The starting design is a 122-residue nanobody set against a flagellar FlbD family protein from Eubacteriales.

Target sequence: MIQLTGMDNKVFIINAEMIERLESMPETLITLINGKRVLVQEGIDVVRCRIIDYRRAVNGVRRRYCAPAR

Starting nanobody: QVQLQESGGGLVQAGGSLRLSCAASGSTSSIYLMGWYRQAPGKEREFVATISRRGSAYYADSVKGRFTISRDNAKNTVYLQMNSLKPEDTAVYYCAVLSPFWDFSPSSVKYWGQGTQVTVSS

The predicted pose of the binder on its target:
């Protein structure tokens, strides 16, 4: 699960394993494997880093390794 | 609470052009995705185009290259420029505000306008 901020300024949490694709538009576009899309305020590198930290936590790595770019 | 008002529909010959407008009012600061759907007689509403606040645009395959969506954030208005119109484009065109988690189905629409008729004669 990773936390993100929608373009309506609402914070939400999604299952990172549902993410199919990230695209850098004026906004970061997340395409989910169920076909739905969401635009988020976090930059693409920040989203990518949160996904990496989620995967590390799932595999038993407790420390964050990836430093988000912003 | 958002209200949407469409304008610009009408009758046009095949090959012609129309420009639709949709002005949003009410709680407009929460709107990032506005767009257009259409409904031909006897068919379900279908996606046409959507645009984000920053200009990211998405189109149905059936209108790519012929339709252009744009927006004026200062006026909270979106436009649909429809070129090279075909009789198959005849429909009621609805302005829409989409949910933050969207696909192209009508169930992703949070607010609908009242619709404007576009008729393309052969």
């Amino acid at each position: 699960m990773i936390q993100l901020t929608g373009m309506d300024n609402k914070v939400f949490i999604i299952n990172a394993e549902m993410i199919e694709r990230l695209e850098s538009m004026p906004e970061t576009l997340i395409t989910l494997i169920n076909g739905k899309r969401v635009l988020v305020q976090e930059g693409i590198d920040v989203v990518r880093c949160r996904i990496i930290d989620y995967r590390r936590a799932v595999n038993g790595v407790r420390r964050r390794y990836c430093a988000p770019a912003r | 609470q958002v209200q949407l008002q469409e304008s610009g529909g009408g009758l046009v010959q095949a090959g012609g052009s129309l420009r639709l407008s949709c002005a949003a009012s009410g709680s407009t600061s929460s709107i990032y995705l506005m767009g257009w759907y259409r409904q031909a007689p006897g068919k379900e509403r279908e996606f046409v185009a959507t645009i984000s606040r920053r200009g990211s645009a998405y189109y149905a395959d059936s209108v790519k290259g012929r339709f252009t969506i744009s927006r004026d954030n200062a006026k909270n208005t979106v436009y649909l420029q429809m070129n090279s119109l075909k009789p198959e484009d005849t429909a009621v065109y609805y302005c829409a505000v989409l949910s933050p988690f969207w696909d192209f189905s009508p169930s992703s629409v949070k607010y609908w306008g009242q619709g404007t008729q576009v008729t393309v004669s052969s």

All structures and binding effects here come from computation, not measurement. Numbering runs sequentially along each chain, without an antibody scheme.

In the binder's CDR3 loop, Trp102 forms a backbone-to-backbone hydrogen bond with target Arg37 and lies against Leu29, Arg37, Val38 and Leu39. Its neighbors Phe101 and Phe104 add packing, and Asp103 forms a salt bridge with target Lys36. In CDR2, Ser52 and Ser56 hydrogen-bond to target Glu27, Arg54 leans on that glutamate, and Tyr58 meets target Leu29. In CDR1, Tyr32 touches target Met7 and Asp8.

Every swap is made in the binder, on the best design so far, called the baseline.

## Design 1

Would p.Arg54His, p.Ser56Phe, p.Tyr58Leu and p.Trp102Thr together hurt binding? The first two old residues meet target Glu27, Tyr58 touches Leu29, and Trp102 lies along the Arg37 strand.

Yes, they are predicted to hurt, and the baseline stays. No reliable pose emerges. Losing a serine hydrogen bond and the broad tryptophan ring could both contribute.

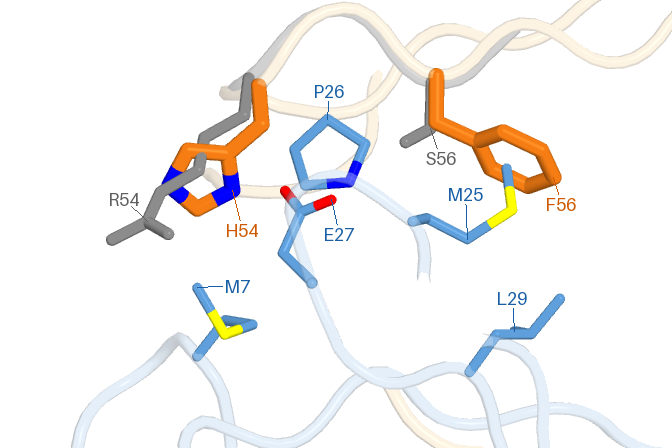
With old side chains gray, new ones orange and target residues blue, p.Ser56Phe and p.Arg54His are laid onto the earlier pose near Met25, Pro26 and Glu27. Throughout, dashed lines are the polar contacts of just the one model drawn; the description keeps to bonds found in a majority of the models.

## Design 2

Is the combination of p.Ser52Pro, p.Arg53Ser, p.Tyr58Ala and p.Phe101Tyr bad news? Ser52 bonds to target Glu27, which Arg53 only grazes. Tyr58 covers target Leu29, and Phe101 sits among Phe12, Ile14, Leu32 and Val38.

Yes, it is bad news for predicted binding. The new contacts are uncertain, but proline cannot replace serine's hydrogen bond and alanine offers little packing surface, which may explain the loss.

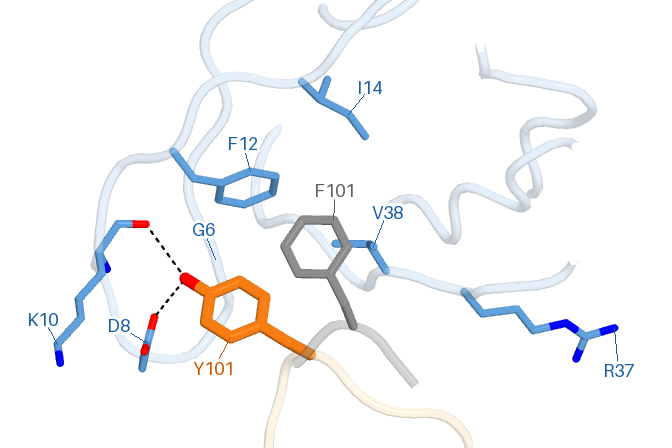
The swap p.Phe101Tyr is shown with target Phe12, Ile14 and Val38.

## Design 3

Suppose someone claims that p.Phe101Ile with p.Trp102Leu beats the baseline. The two old rings cover a largely hydrophobic target patch that includes Phe12, Leu29, Val38 and Leu39. Do you agree?

Disagree; it is expected to bind worse. Its placement is unresolved. Both replacements are hydrophobic, so size or shape probably matters at one or both positions.

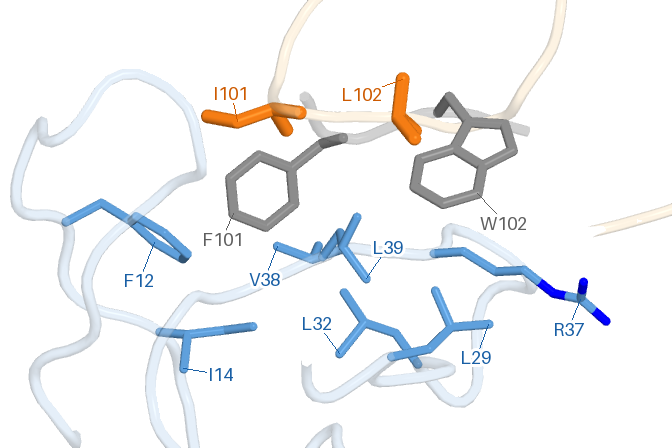
The swaps p.Trp102Leu and p.Phe101Ile appear with target Phe12, Leu29, Val38 and Leu39.

## Design 4

Does p.Phe101Tyr with p.Trp102Glu raise binding? These replace the same rings, both of which touch target Val38.

It doesn't; it lowers computed binding and leaves no dependable pose. Glutamate might seem suited to target Arg37, but putting charge beside Leu29 and Leu39 while giving up the ring is plausibly costly. The tyrosine's share cannot be separated.

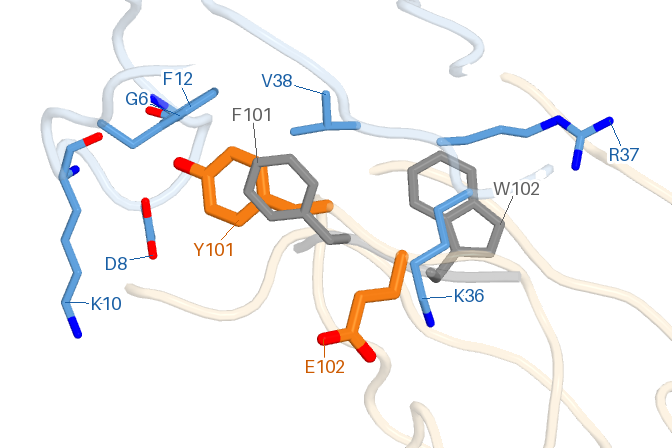
The swaps p.Phe101Tyr and p.Trp102Glu are overlaid on the earlier pose near target Phe12, Arg37 and Val38.

## Design 5

Pro100, in CDR3, only brushes target Asp8, Arg37 and Val38. Would p.Pro100Leu hurt how the binder sticks?

No, it is predicted to help, and this becomes the baseline. Leu100 settles against target Asp8, while binder Phe101 loses contact with Ile14 and Leu32. Leucine reaches farther and frees the backbone from proline's ring, so the loop may seat more comfortably.

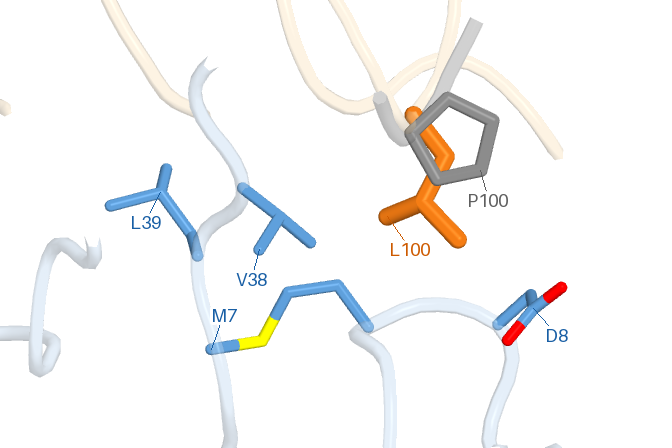
The swap p.Pro100Leu is shown beside target Met7, Asp8, Val38 and Leu39.

## Design 6

In the new baseline, Tyr32 touches target Met7 and Leu39, Ser56 touches Met25, and both hydrogen-bond to Glu27. May I ask whether p.Tyr32Leu with p.Ser56Tyr is bad news?

Yes, modelled binding is weaker. Leu32 rests on target Met7 and Asp8, Tyr56 scarcely reaches Pro26 and Glu27, and even the unchanged Ser52 loses its bond to Glu27. Stripping that carboxylate of its hydrogen-bond partners is the likely cause.

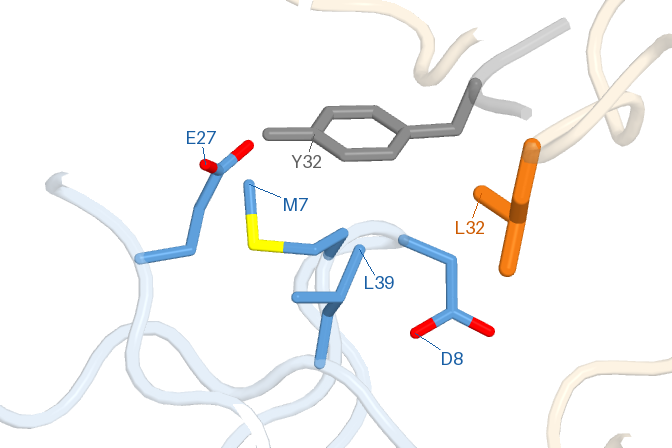
The swap p.Tyr32Leu appears among target Met7, Asp8, Glu27 and Leu39.

## Design 7

Would you agree that p.Arg54Gln, p.Ser56Met, p.Phe104Val and p.Ser108Asp make a better binder? Arg54 bonds to the backbone of target Pro26, and Ser56 to Glu27. In CDR3, Phe104 lies on target Arg37 and Ser108 skims Lys36.

Disagree; predicted binding is far worse, with no trustworthy pose. Methionine's inability to replace the serine hydroxyl is one possible reason among several.

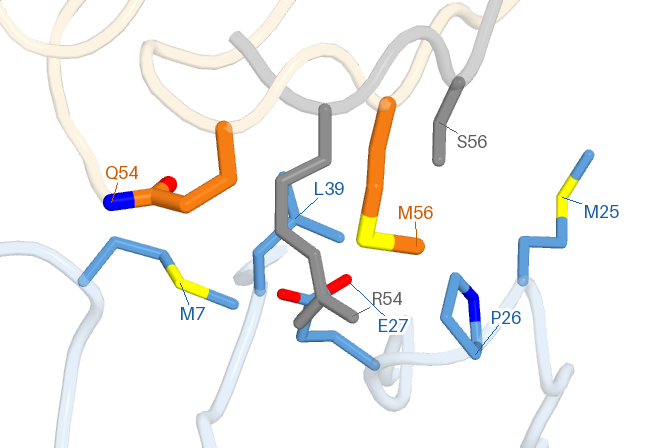
The swaps p.Ser56Met and p.Arg54Gln are drawn with target Met25, Pro26 and Glu27.

## Design 8

Do p.Arg54Pro, p.Ser56Asn, p.Leu100Arg and p.Phe104Leu raise binding? The old CDR2 pair spans target Met25 to Glu27, while Leu100 meets Asp8 and Phe104 meets Arg37.

They don't; computed binding drops sharply. Without a settled pose, nothing shows that Arg100 pairs with target Asp8. Proline may also distort CDR2, though no single swap can be blamed.

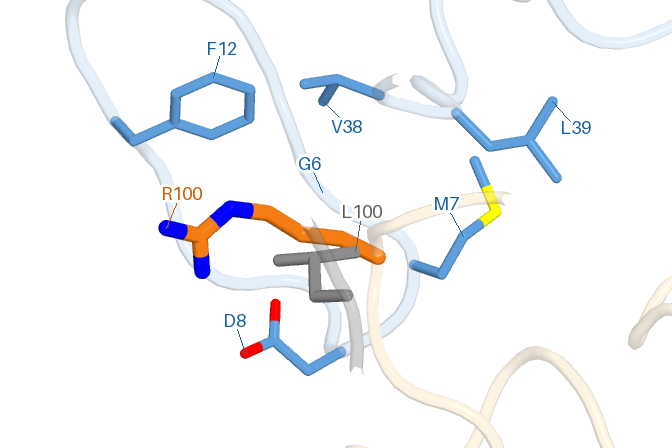
The swap p.Leu100Arg is shown near target Met7, Asp8 and Phe12.

## Design 9

Ala57, in CDR2, makes no lasting contact with the target. Would p.Ala57Thr hurt?

No, the prediction is no real effect, and the baseline stays. Thr57 makes no lasting contact either, which probably explains the indifference.

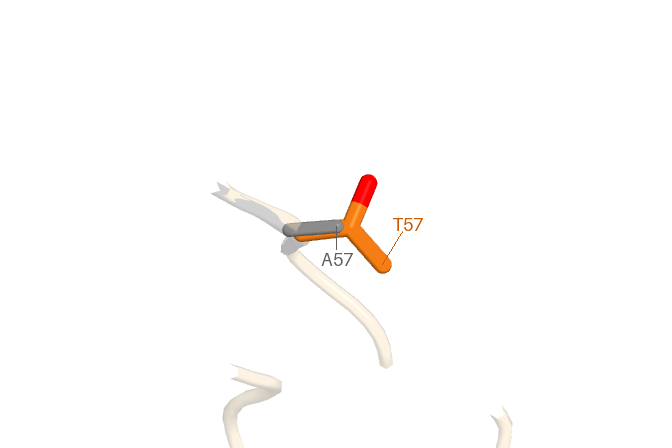
The swap p.Ala57Thr is shown with no target residue close enough to draw.

## Design 10

Is p.Ala57Thr bad news when joined by p.Tyr58Phe? Ala57 has no steady partner, while Tyr58 lies against target Met25 and Leu29.

No, it is very good news: predicted binding is far better, and both swaps enter the baseline. Thr57 grazes target Met25, and Phe58 keeps the tyrosine's partners. Since p.Ala57Thr alone changes little, p.Tyr58Phe probably drives the gain, although the two may cooperate. A ring without a hydroxyl plausibly suits these greasy side chains because no polar group has to shed water.

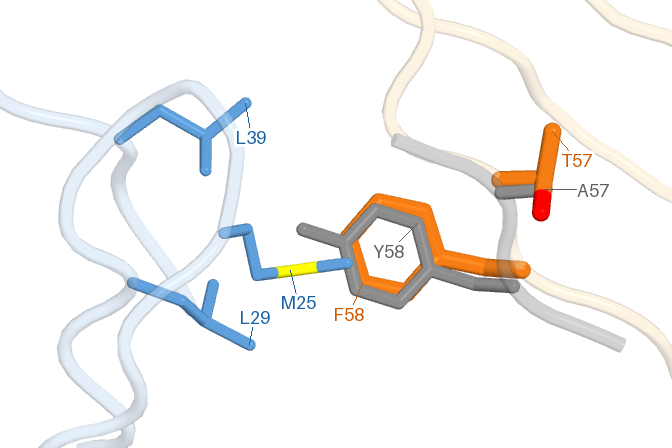
The swaps p.Tyr58Phe and p.Ala57Thr appear beside target Met25, Leu29 and Leu39.

## Design 11

The claim is that p.Ser29Asp, p.Phe101Leu, p.Phe104Gly and p.Pro106Ala improve on the baseline. Binder Ser29 in CDR1 and Pro106 in CDR3 have no steady target partners, Phe101 touches target Phe12 and Val38, and Phe104 touches Arg37. Agree or disagree?

Agree; it is predicted to bind better, and all four are carried forward. Leu101 now lies against target Lys36, while the other three new residues make no stable contact. Binder Arg54 gains packing against Pro26 and Leu100 against Met7, while Trp102 loses Leu29. A more flexible CDR3 may let the interface resettle, but the contacts single out no cause.

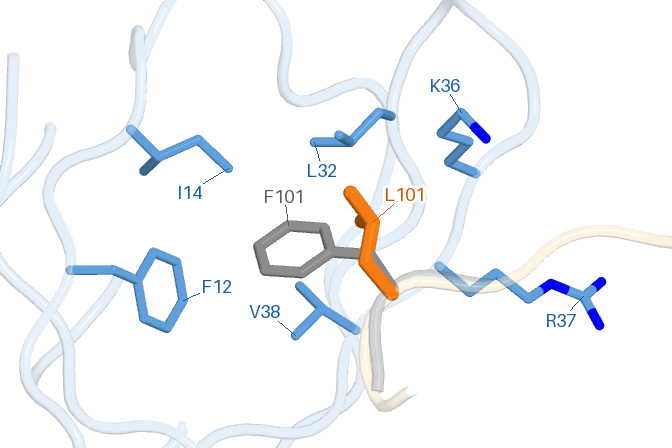
The swap p.Phe101Leu is drawn with target Phe12, Lys36 and Val38.

## Design 12

Can you say whether p.Ser56Arg, p.Phe58Tyr, p.Leu101Met and p.Asp103Arg raise binding? Ser56 bonds to target Glu27, and Phe58 covers Met25 and Leu29. Leu101 and Asp103 both meet target Lys36, the latter through a salt bridge.

They don't; they greatly lower predicted binding. The pose is uncertain, but Arg103 would plausibly repel target Lys36, and the restored hydroxyl at binder position 58 may add to the cost.

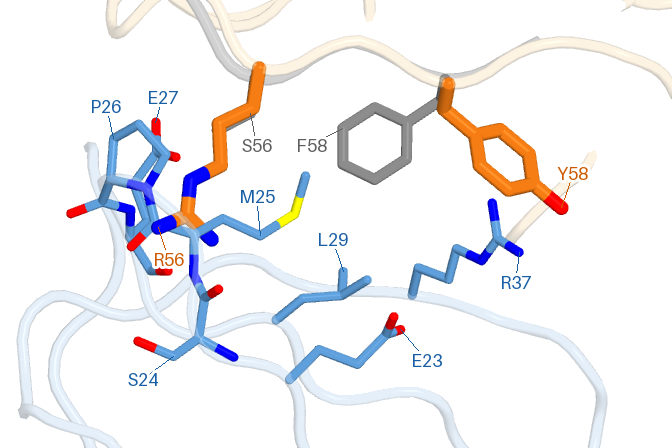
The swaps p.Ser56Arg and p.Phe58Tyr are laid onto the earlier pose near target Met25, Glu27 and Leu29.

## Design 13

Would p.Tyr32His, p.Ser52Met, p.Ser56Ile and p.Leu101Ile hurt? The first three old residues all hydrogen-bond to target Glu27, and Leu101 rests on Lys36.

Yes, they are predicted to hurt badly. His32 touches target Asp8, Met52 meets Met7 and Leu39, Ile56 brushes Glu27 and Leu39, and Ile101 contacts Lys36 and Val38. Binder Arg54, Leu100 and Trp102 lose packing against Pro26, Met7 and Leu39, respectively. Arg54 gains a salt bridge to Glu27, apparently too little to offset the lost hydrogen bonds and packing.

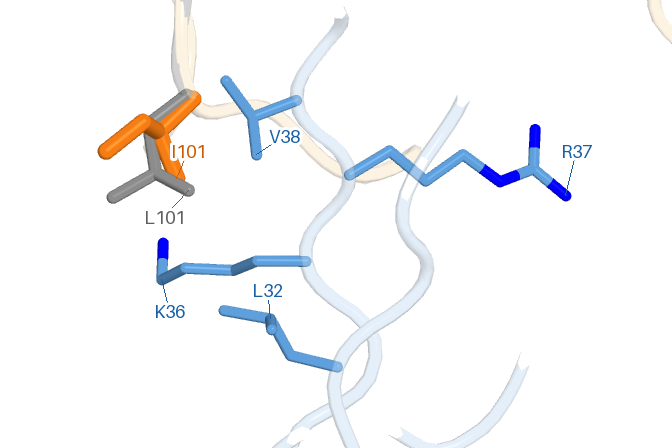
The swap p.Leu101Ile appears with target Leu32, Lys36, Arg37 and Val38.

## Design 14

Might I ask whether p.Tyr32Phe, p.Leu33Met, p.Ser52Thr and p.Phe58Tyr spell bad news? Tyr32 and Ser52 bond to target Glu27, Leu33 in CDR1 just reaches Leu39, and Phe58 covers Met25 and Leu29.

Yes, very bad news for modelled binding. Phe32 touches target Met7 and Asp8, Met33 meets Leu39, Thr52 meets Met7, and Tyr58 keeps both partners, while Arg54 loses its packing against Pro26. Though the swaps look conservative, neither Phe32 nor Thr52 bonds to Glu27. That loss and the hydroxyl on Tyr58 are the likely costs.

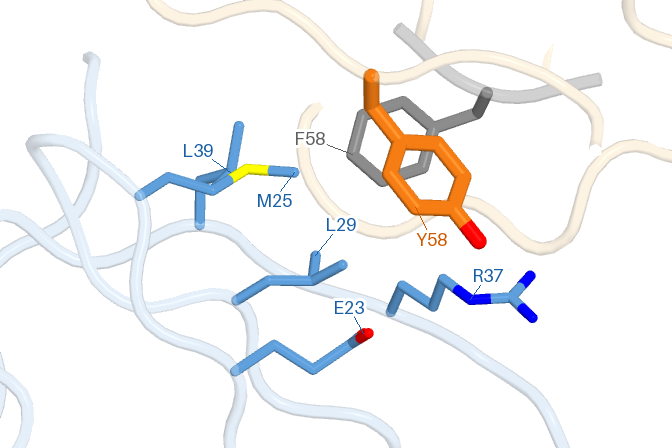
The swap p.Phe58Tyr is shown with target Met25, Leu29 and Leu39.

## Design 15

Do you accept the claim that p.Ser56Phe, p.Thr57Phe, p.Leu100Tyr and p.Trp102Met give a better binder? Ser56 bonds to target Glu27, Thr57 skims Met25, Leu100 touches Met7 and Asp8, and Trp102 runs along Arg37 to Leu39.

Reject it; expected binding is far worse, and no clear pose forms. Three new rings may crowd the interface, while the serine hydroxyl and tryptophan surface are lost.

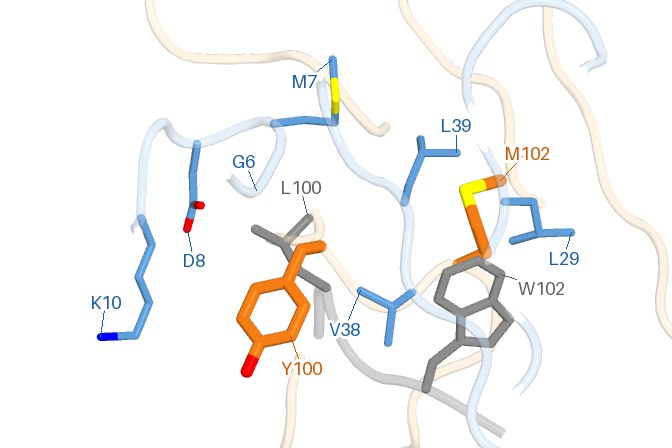
The swaps p.Leu100Tyr and p.Trp102Met appear near target Met7, Asp8, Val38 and Leu39.

## Design 16

Does p.Tyr32Ile with p.Ser56Glu raise binding? Both old residues hydrogen-bond to target Glu27, with Tyr32 also touching Met7 and Ser56 touching Met25.

It doesn't; computed binding falls steeply. The contacts cannot be read with confidence, but isoleucine has no side-chain donor, and Glu56 would probably repel target Glu27.

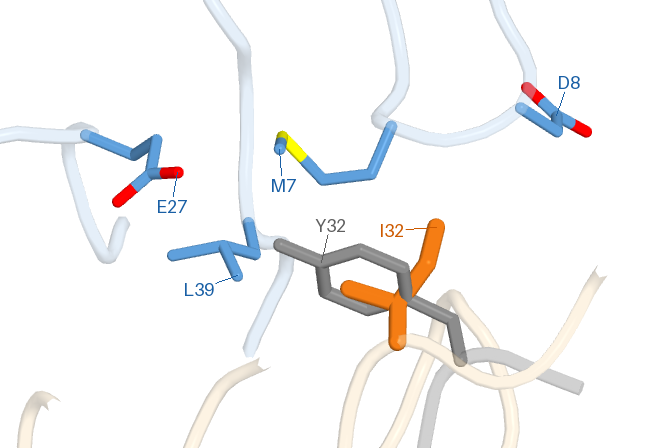
The swap p.Tyr32Ile is drawn among target Met7, Asp8, Glu27 and Leu39.

## Design 17

Leu101 rests on target Lys36, and Trp102 on Arg37, Val38 and Leu39. Would p.Leu101Tyr with p.Trp102Ser weaken the binder's hold?

Yes, the predicted loss is large, and the pose is left in doubt. Serine could in principle keep the backbone hydrogen bond, but the missing ring may be what holds that backbone in place. Tyr101 could also contribute.

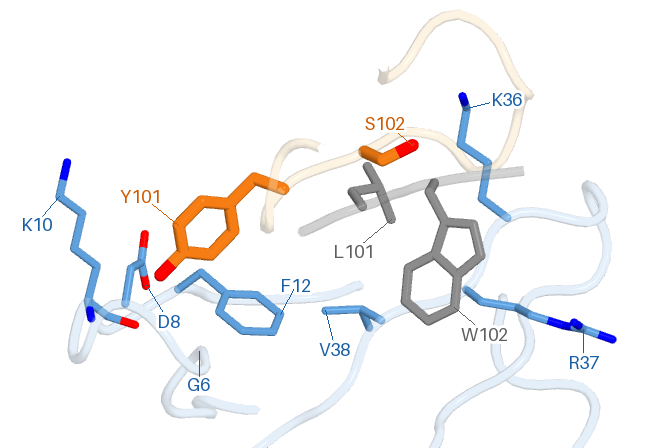
The swaps p.Trp102Ser and p.Leu101Tyr are overlaid on the earlier pose beside target Lys36, Arg37 and Val38.

## What the target wants

The best overall is design 11, predicted to bind far better than the start, with a confidently modelled interface. It carries p.Ser29Asp, p.Ala57Thr, p.Tyr58Phe, p.Pro100Leu, p.Phe101Leu, p.Phe104Gly and p.Pro106Ala.

Final nanobody: QVQLQESGGGLVQAGGSLRLSCAASGSTDSIYLMGWYRQAPGKEREFVATISRRGSTFYADSVKGRFTISRDNAKNTVYLQMNSLKPEDTAVYYCAVLSLLWDGSASSVKYWGQGTQVTVSS

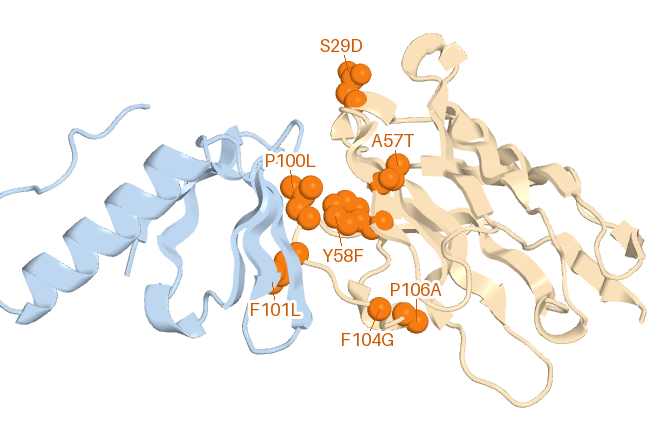
The whole final complex shows the target in pale blue and the binder in pale orange, with side chains that differ from the start as orange spheres.

The predictions favor hydroxyl donors around target Glu27, supplied by binder Tyr32, Ser52 and Ser56, with Arg54 alongside on Pro26 and Glu27. They favor a plain hydrophobic ring, Phe58, over target Met25 and Leu29. In CDR3 they favor Leu100 against target Met7 and Asp8, the large ring and backbone hydrogen bond of Trp102 along Arg37 to Leu39, and Leu101 with the acidic Asp103 at Lys36. The rings at binder positions 101 and 104 appear dispensable, at least in the final combination.

They disfavor removing the hydroxyls around Glu27, placing bulk or negative charge at binder position 56, restoring tyrosine at 58, shrinking Trp102 or reversing the charge at 103. These warnings all come from combined swaps, so they are less certain than the predicted preference for leucine over proline at 100, which a single swap isolates.